# Substitutions in a minibinder against a GCN5-related N-acetyltransferase

Target, a GCN5-related N-acetyltransferase from Eubacteriales: MLKGMIINMDNNEQKSSMNTEEEINISIEVLEAKHEDMLLKIFKESRQDLTWISGITEEQKESIIAQQFMMEQQQLMEMYPEAQLNIITMHGKPIGRLYIYYGKTVDRILEIGLLEEYRGRGIGRKIVTTVIENAVEKKKTVSLQVAWFNQGAYAFYEKLGFKVVENKGIAYEMKCIP

Starting minibinder, 76 residues: EEAEMIDELEKQWKAGKPDSPAGKRQLAHHREIRRLSEEFERVAAAGGDDAEQRVFQLAQQIANNLNEIWFIPFFE

The target site comprised a helical face including Ile64, Gln68 and Gln75, a helix and loop spanning Asp49 to Thr57, and strands and loops bearing Glu111, Gln145, Trp148 and Ile170. The starting binder engaged it mainly through helix 3, with support from helices 1 and 2.

All structures and binding outcomes here were computed, and none came from an experiment. Each round compared one substitution with the reference, the best design up to that point.

## Round 1: E68Q

For E68Q, the predicted outcome was essentially unchanged affinity. Glu68, in binder helix 3, had no persistent target contact, and the neutral glutamine only grazed target Gln75, suggesting that the charge mattered little in this background. The starting design remained the reference.

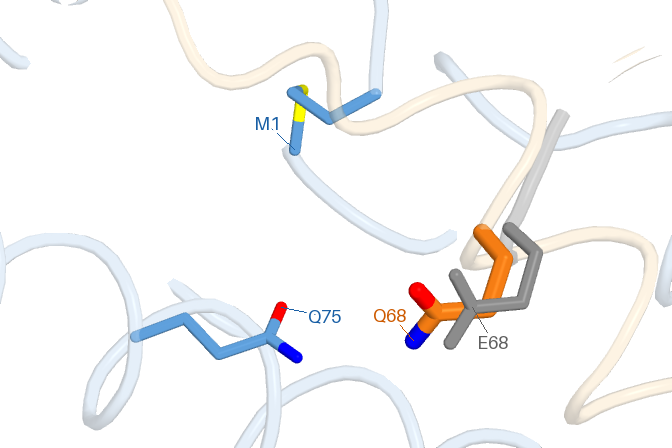
E68Q with target Met1 and Gln75, showing the old side chain in gray, the new one in orange and target residues in blue. Here and below, any dashes link polar atoms that lie close in one sampled model; a bond that most other predictions lack is treated as absent in the text.

## Round 2: N64Q

The computed consequence of N64Q for complex formation was a loss. Asn64 in binder helix 3 had hydrogen-bonded to target Gln68, whereas the variant could not be placed reliably. Glutamine carries the same amide one methylene farther out, which may have spoiled the bond's geometry. Asn64 was retained.

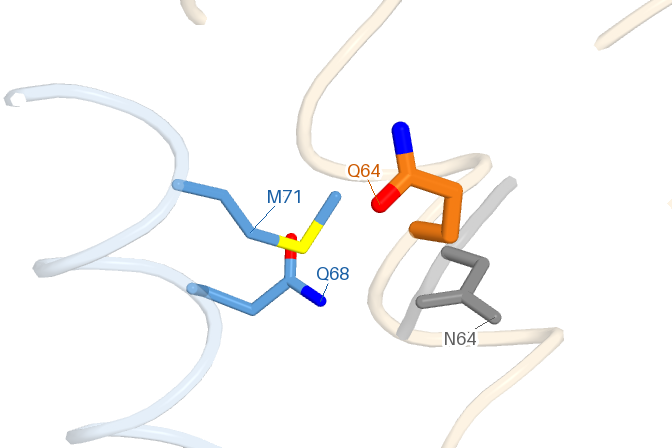
N64Q with target Gln68 and Met71.

## Round 3: F75L

The modelled interaction between the target and the F75L variant was largely unaffected. Phe75, near the end of binder helix 3, had lacked a steady partner, while leucine rested against target Ile170. Binder Phe74 also traded target Gln145 for Leu76, but the rearrangement brought no evident advantage and the substitution was not kept.

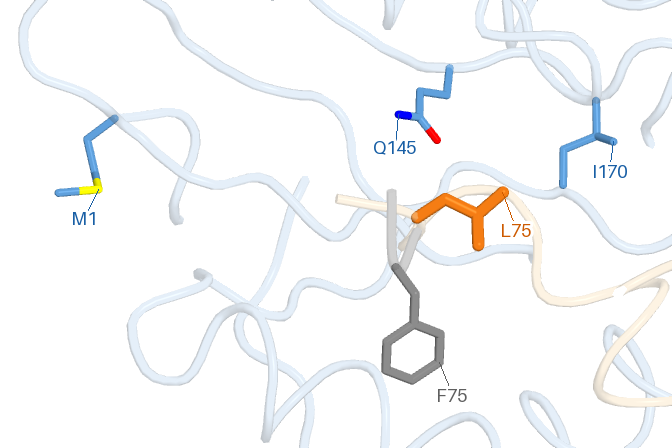
F75L with target Met1, Gln145 and Ile170.

## Round 4: I72W

The predicted effect of I72W on binding was neutral. Ile72 in binder helix 3 had touched target Ile170, and the bulkier tryptophan found no lasting contact. That hydrophobic contact therefore appeared dispensable, and the reference stood.

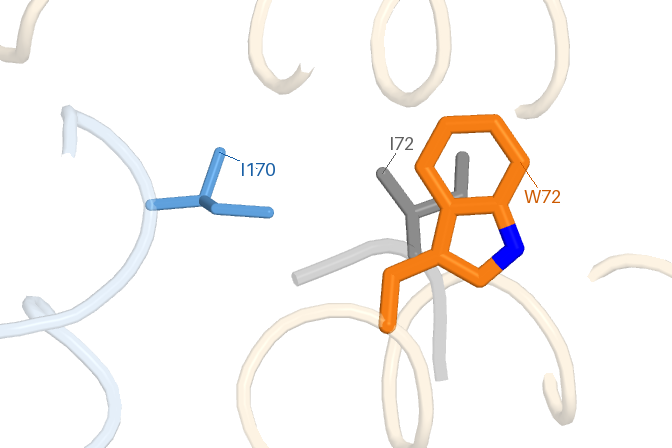
I72W with target Ile170.

## Round 5: F74R

In the F74R variant, predicted binding was far stronger than in the reference. Phe74 in binder helix 3 had lain against target Lys3 and Gln145. Arginine instead formed salt bridges with target Glu72 and Glu111, and this charge pairing probably outweighed its proximity to the positive target Arg97. Binder Phe71 also moved from target Glu72 to the more hydrophobic Leu76 and Met79. The variant became the reference.

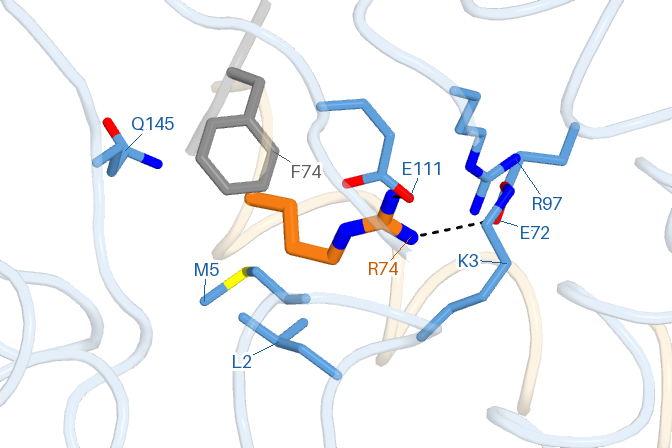
F74R, with the old binder overlaid on the new pose, among target residues including Lys3, Glu72, Arg97, Glu111 and Gln145.

## Round 6: W70I

For W70I, the prediction was a loss of affinity. Trp70 in binder helix 3 had packed against target Leu2, Arg47 and Asp49 and hydrogen-bonded to Asp49. Isoleucine contacted target Asp49 and Phe149, but it lacks both the broad indole ring and its hydrogen-bond donor, and either could account for the decline. Trp70 was retained.

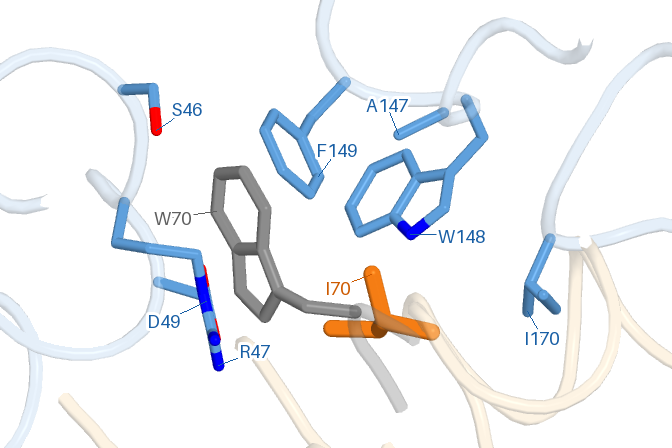
W70I with target residues including Arg47, Asp49 and Phe149.

## Round 7: A63D

A63D brought a large computed loss in complex formation. Ala63 in binder helix 3 had sat against target Gln68, and no dependable pose emerged with aspartate. The cost of burying an unpaired carboxylate was a plausible cause, though no contacts were available to confirm it. The substitution was discarded.

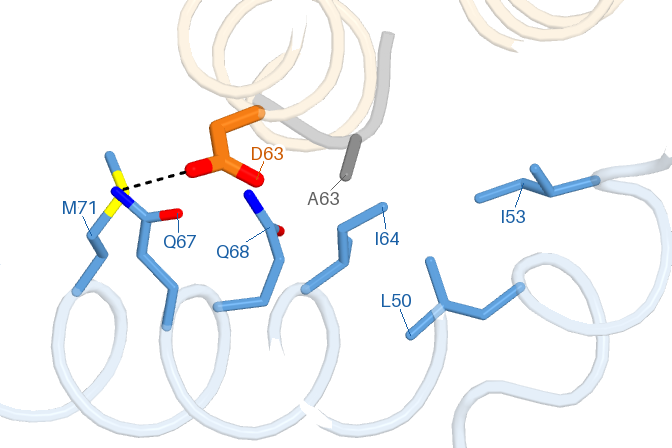
A63D with target residues including Leu50, Ile53, Ile64 and Gln68.

## Round 8: F40K

The modelled interaction with the target benefited from F40K. Phe40 in binder helix 2 had leaned on the target loop at Ser54 and Gly55, whereas lysine hydrogen-bonded to the Ser54 backbone. Binder Glu2 also gained hydrogen bonds to that serine, suggesting that the loop was better served by polar partners than by an aromatic ring. F40K+F74R became the reference.

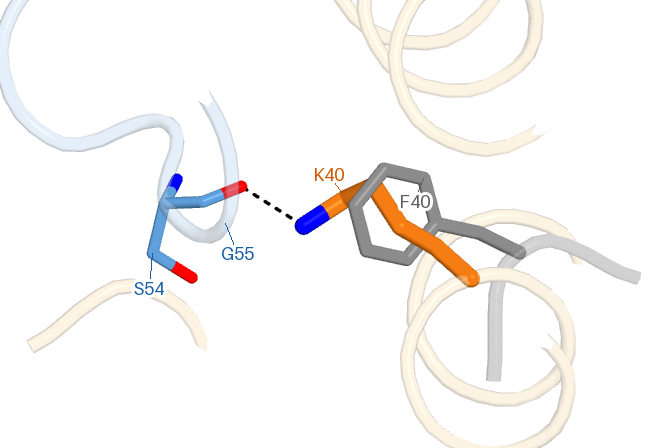
F40K with target Ser54 and Gly55.

## Round 9: E8S

The effect of E8S on predicted binding was neutral. Neither glutamate nor serine at this binder helix 1 position held a steady target contact, consistent with a peripheral role. The pose shifted without apparent benefit, and Glu8 was kept.

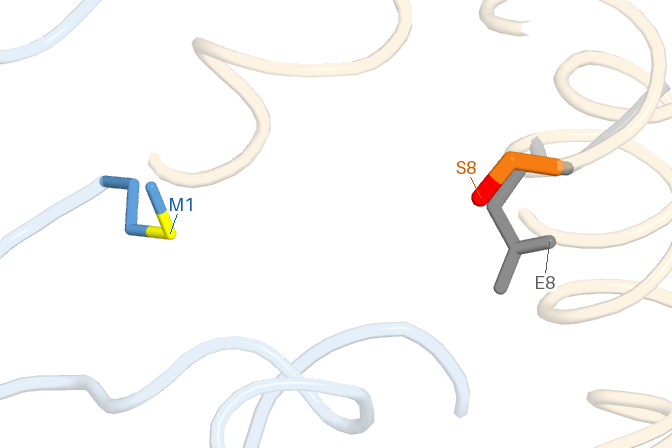
E8S with target Met1.

## Round 10: M5V

The M5V variant was expected to bind about as strongly as the reference. Met5 in binder helix 1 had reached target Asp49 and Trp52, and the shorter valine reached only Trp52. Binder Glu2 and Ile6 also settled against Trp52, perhaps offsetting losses that included the salt bridge from binder Arg74 to target Glu72. M5V was not carried forward.

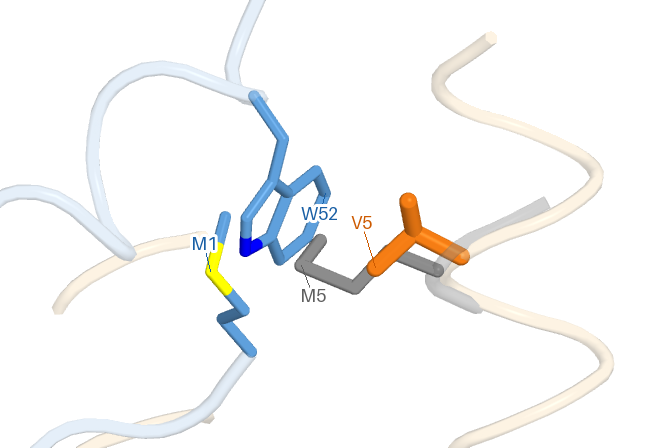
M5V with target Met1 and Trp52, the old binder overlaid on the new pose.

## Round 11: Q26R

For Q26R, no appreciable change in affinity was predicted. Gln26 in binder helix 2 had hydrogen-bonded to target Trp148 and touched Ile170. Arginine kept only the Ile170 contact and formed no salt bridge, so its charge apparently added little. The reference was unchanged.

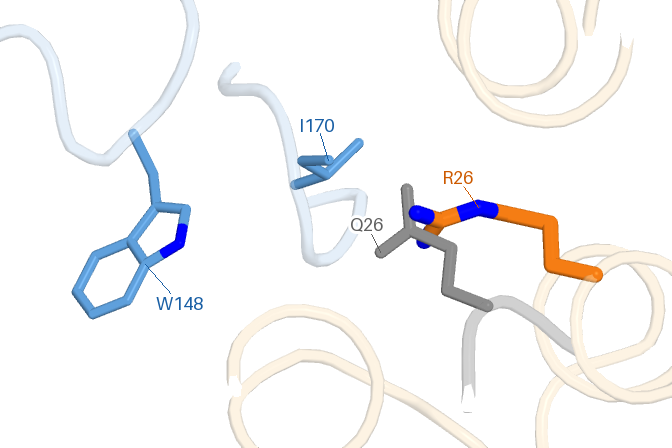
Q26R with target Trp148 and Ile170.

## Round 12: Q12W

Q12W made little difference to computed complex formation. Gln12 in binder helix 1 already lay against target Trp148, and tryptophan extended the contact to Gly169. Binder Met5 meanwhile parted from target Trp52, which may have cancelled any gain. Gln12 was retained.

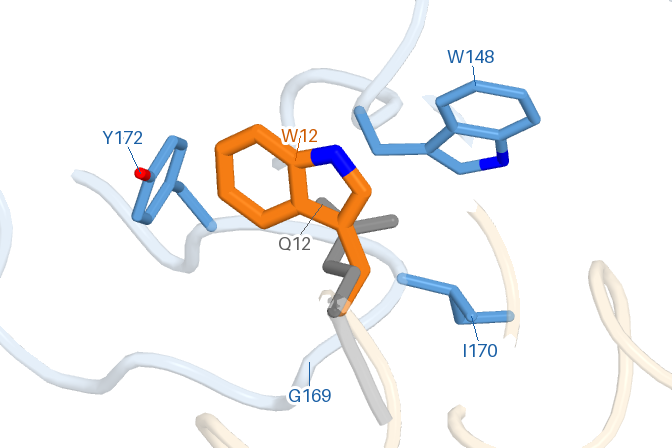
Q12W with target Trp148, Gly169, Ile170 and Tyr172, the old binder overlaid on the new pose.

## Round 13: F56T

The predicted interaction with the target suffered greatly in the F56T variant. Phe56 in binder helix 3 had covered target Gln60 and Ile64, while threonine made only a backbone hydrogen bond with Gln60. The pose shifted, and binder Ala63 and Asn64 both lost hold of target Gln68. The large nonpolar ring thus seemed to help seat the helix, and it was kept.

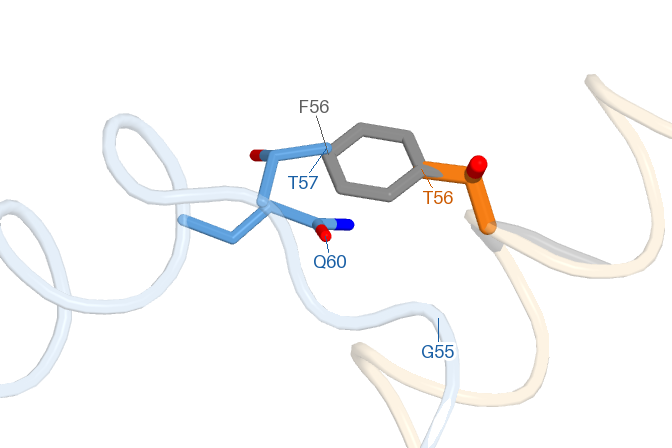
F56T with target Gly55, Thr57 and Gln60, the old binder overlaid on the new pose.

## Round 14: L9V

The modelled effect of L9V on binding was neutral. Leu9 in binder helix 1 had no consistent partner, whereas valine met target Trp148. Binder Leu66 lost contact with target Ile53, so gains and losses may have balanced. Leu9 stayed in the reference.

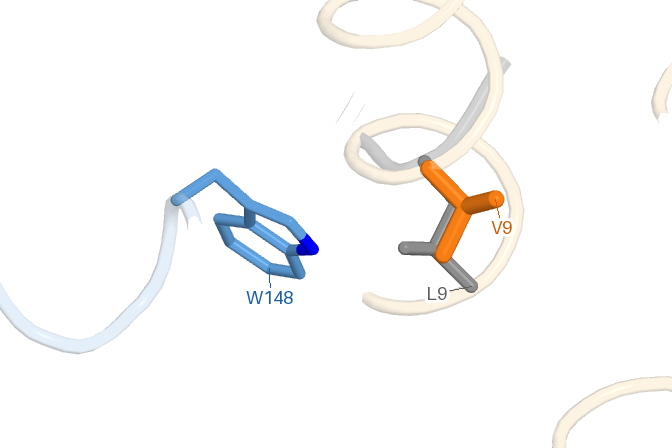
L9V with target Trp148, the old binder overlaid on the new pose.

## Round 15: P73A

In the P73A variant, computed binding was stronger than in the reference. Pro73 in binder helix 3 had rested on target Ile170, while alanine made a backbone hydrogen bond with target Gln145. Removing the proline ring restores an amide hydrogen and relaxes the backbone, which may have let the helix end fit better. Binder Leu9 also gained contact with target Trp148, and binder Gln26 bonded to the backbone of target Lys168. F40K+P73A+F74R became the reference.

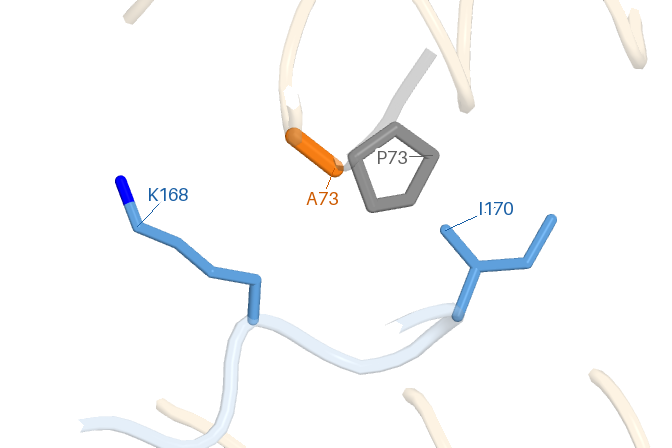
P73A with target Lys168 and Ile170.

## Round 16: A63Y

For A63Y, the predicted outcome was about the same affinity. Binder Ala63 had touched only target Gln68. Tyrosine also reached target Leu50, Trp52, Ile53 and Ile64 and hydrogen-bonded to the Leu50 and Ile53 backbones. Losses elsewhere, including the contact between binder Trp70 and target Arg47, may have offset these additions. Tolerance of tyrosine suggested that the earlier aspartate penalty arose from charge rather than size. Ala63 was retained.

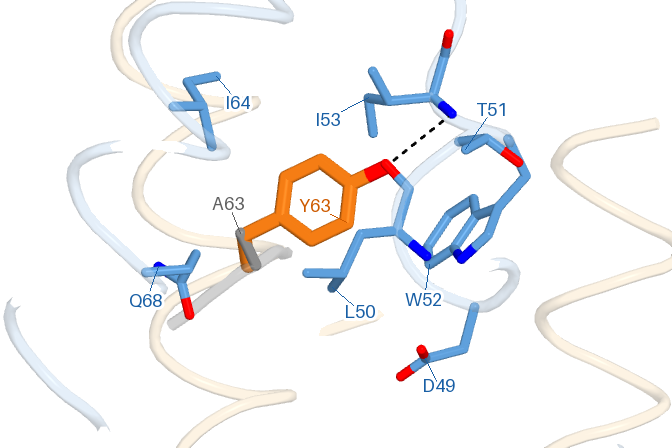
A63Y with target residues including Leu50, Trp52, Ile53, Ile64 and Gln68.

## Final design: F40K+P73A+F74R

The best design overall was F40K+P73A+F74R. It ranked far above the start in predicted binding, and its interface was modelled with confidence.

Final sequence: EEAEMIDELEKQWKAGKPDSPAGKRQLAHHREIRRLSEEKERVAAAGGDDAEQRVFQLAQQIANNLNEIWFIARFE

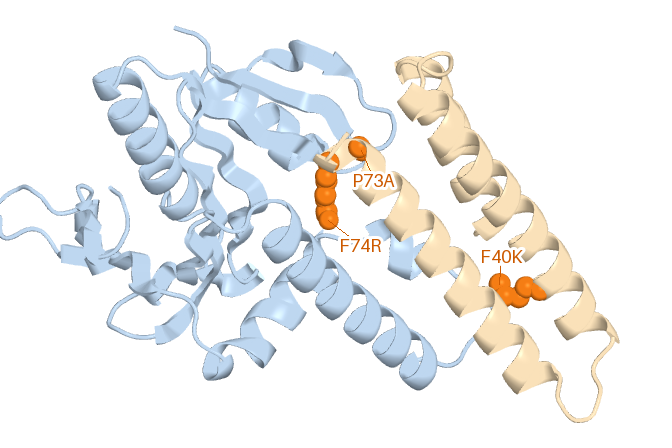
The whole final complex, with the target in pale blue, the binder in pale orange and the side chains changed by F40K+P73A+F74R as orange spheres.

## What the predictions favored

The predictions favored an interface carried by binder helix 3. Its preferred residues were a large nonpolar Phe56 against target Gln60 and Ile64, the short amide of Asn64 at target Gln68, and Trp70 for packing and a hydrogen bond at target Asp49. The largest predicted gain came from a long, positive side chain at binder position 74, reaching target Glu72 and Glu111. Alanine was preferred to proline at binder position 73, and a hydrogen-bonding lysine to phenylalanine at position 40, beside target Ser54.

The changes to avoid in the binder were threonine at position 56, aspartate at 63, a longer amide at 64 and isoleucine at 70. Binder position 63 accepted either alanine or tyrosine, and the substitutions tried at 5, 8, 9, 12, 26, 68, 72 and 75 made little difference. Extra contacts alone did not reliably raise predicted affinity, which appeared to respond more to pairing the target's acidic and polar groups while preserving the aromatic anchors.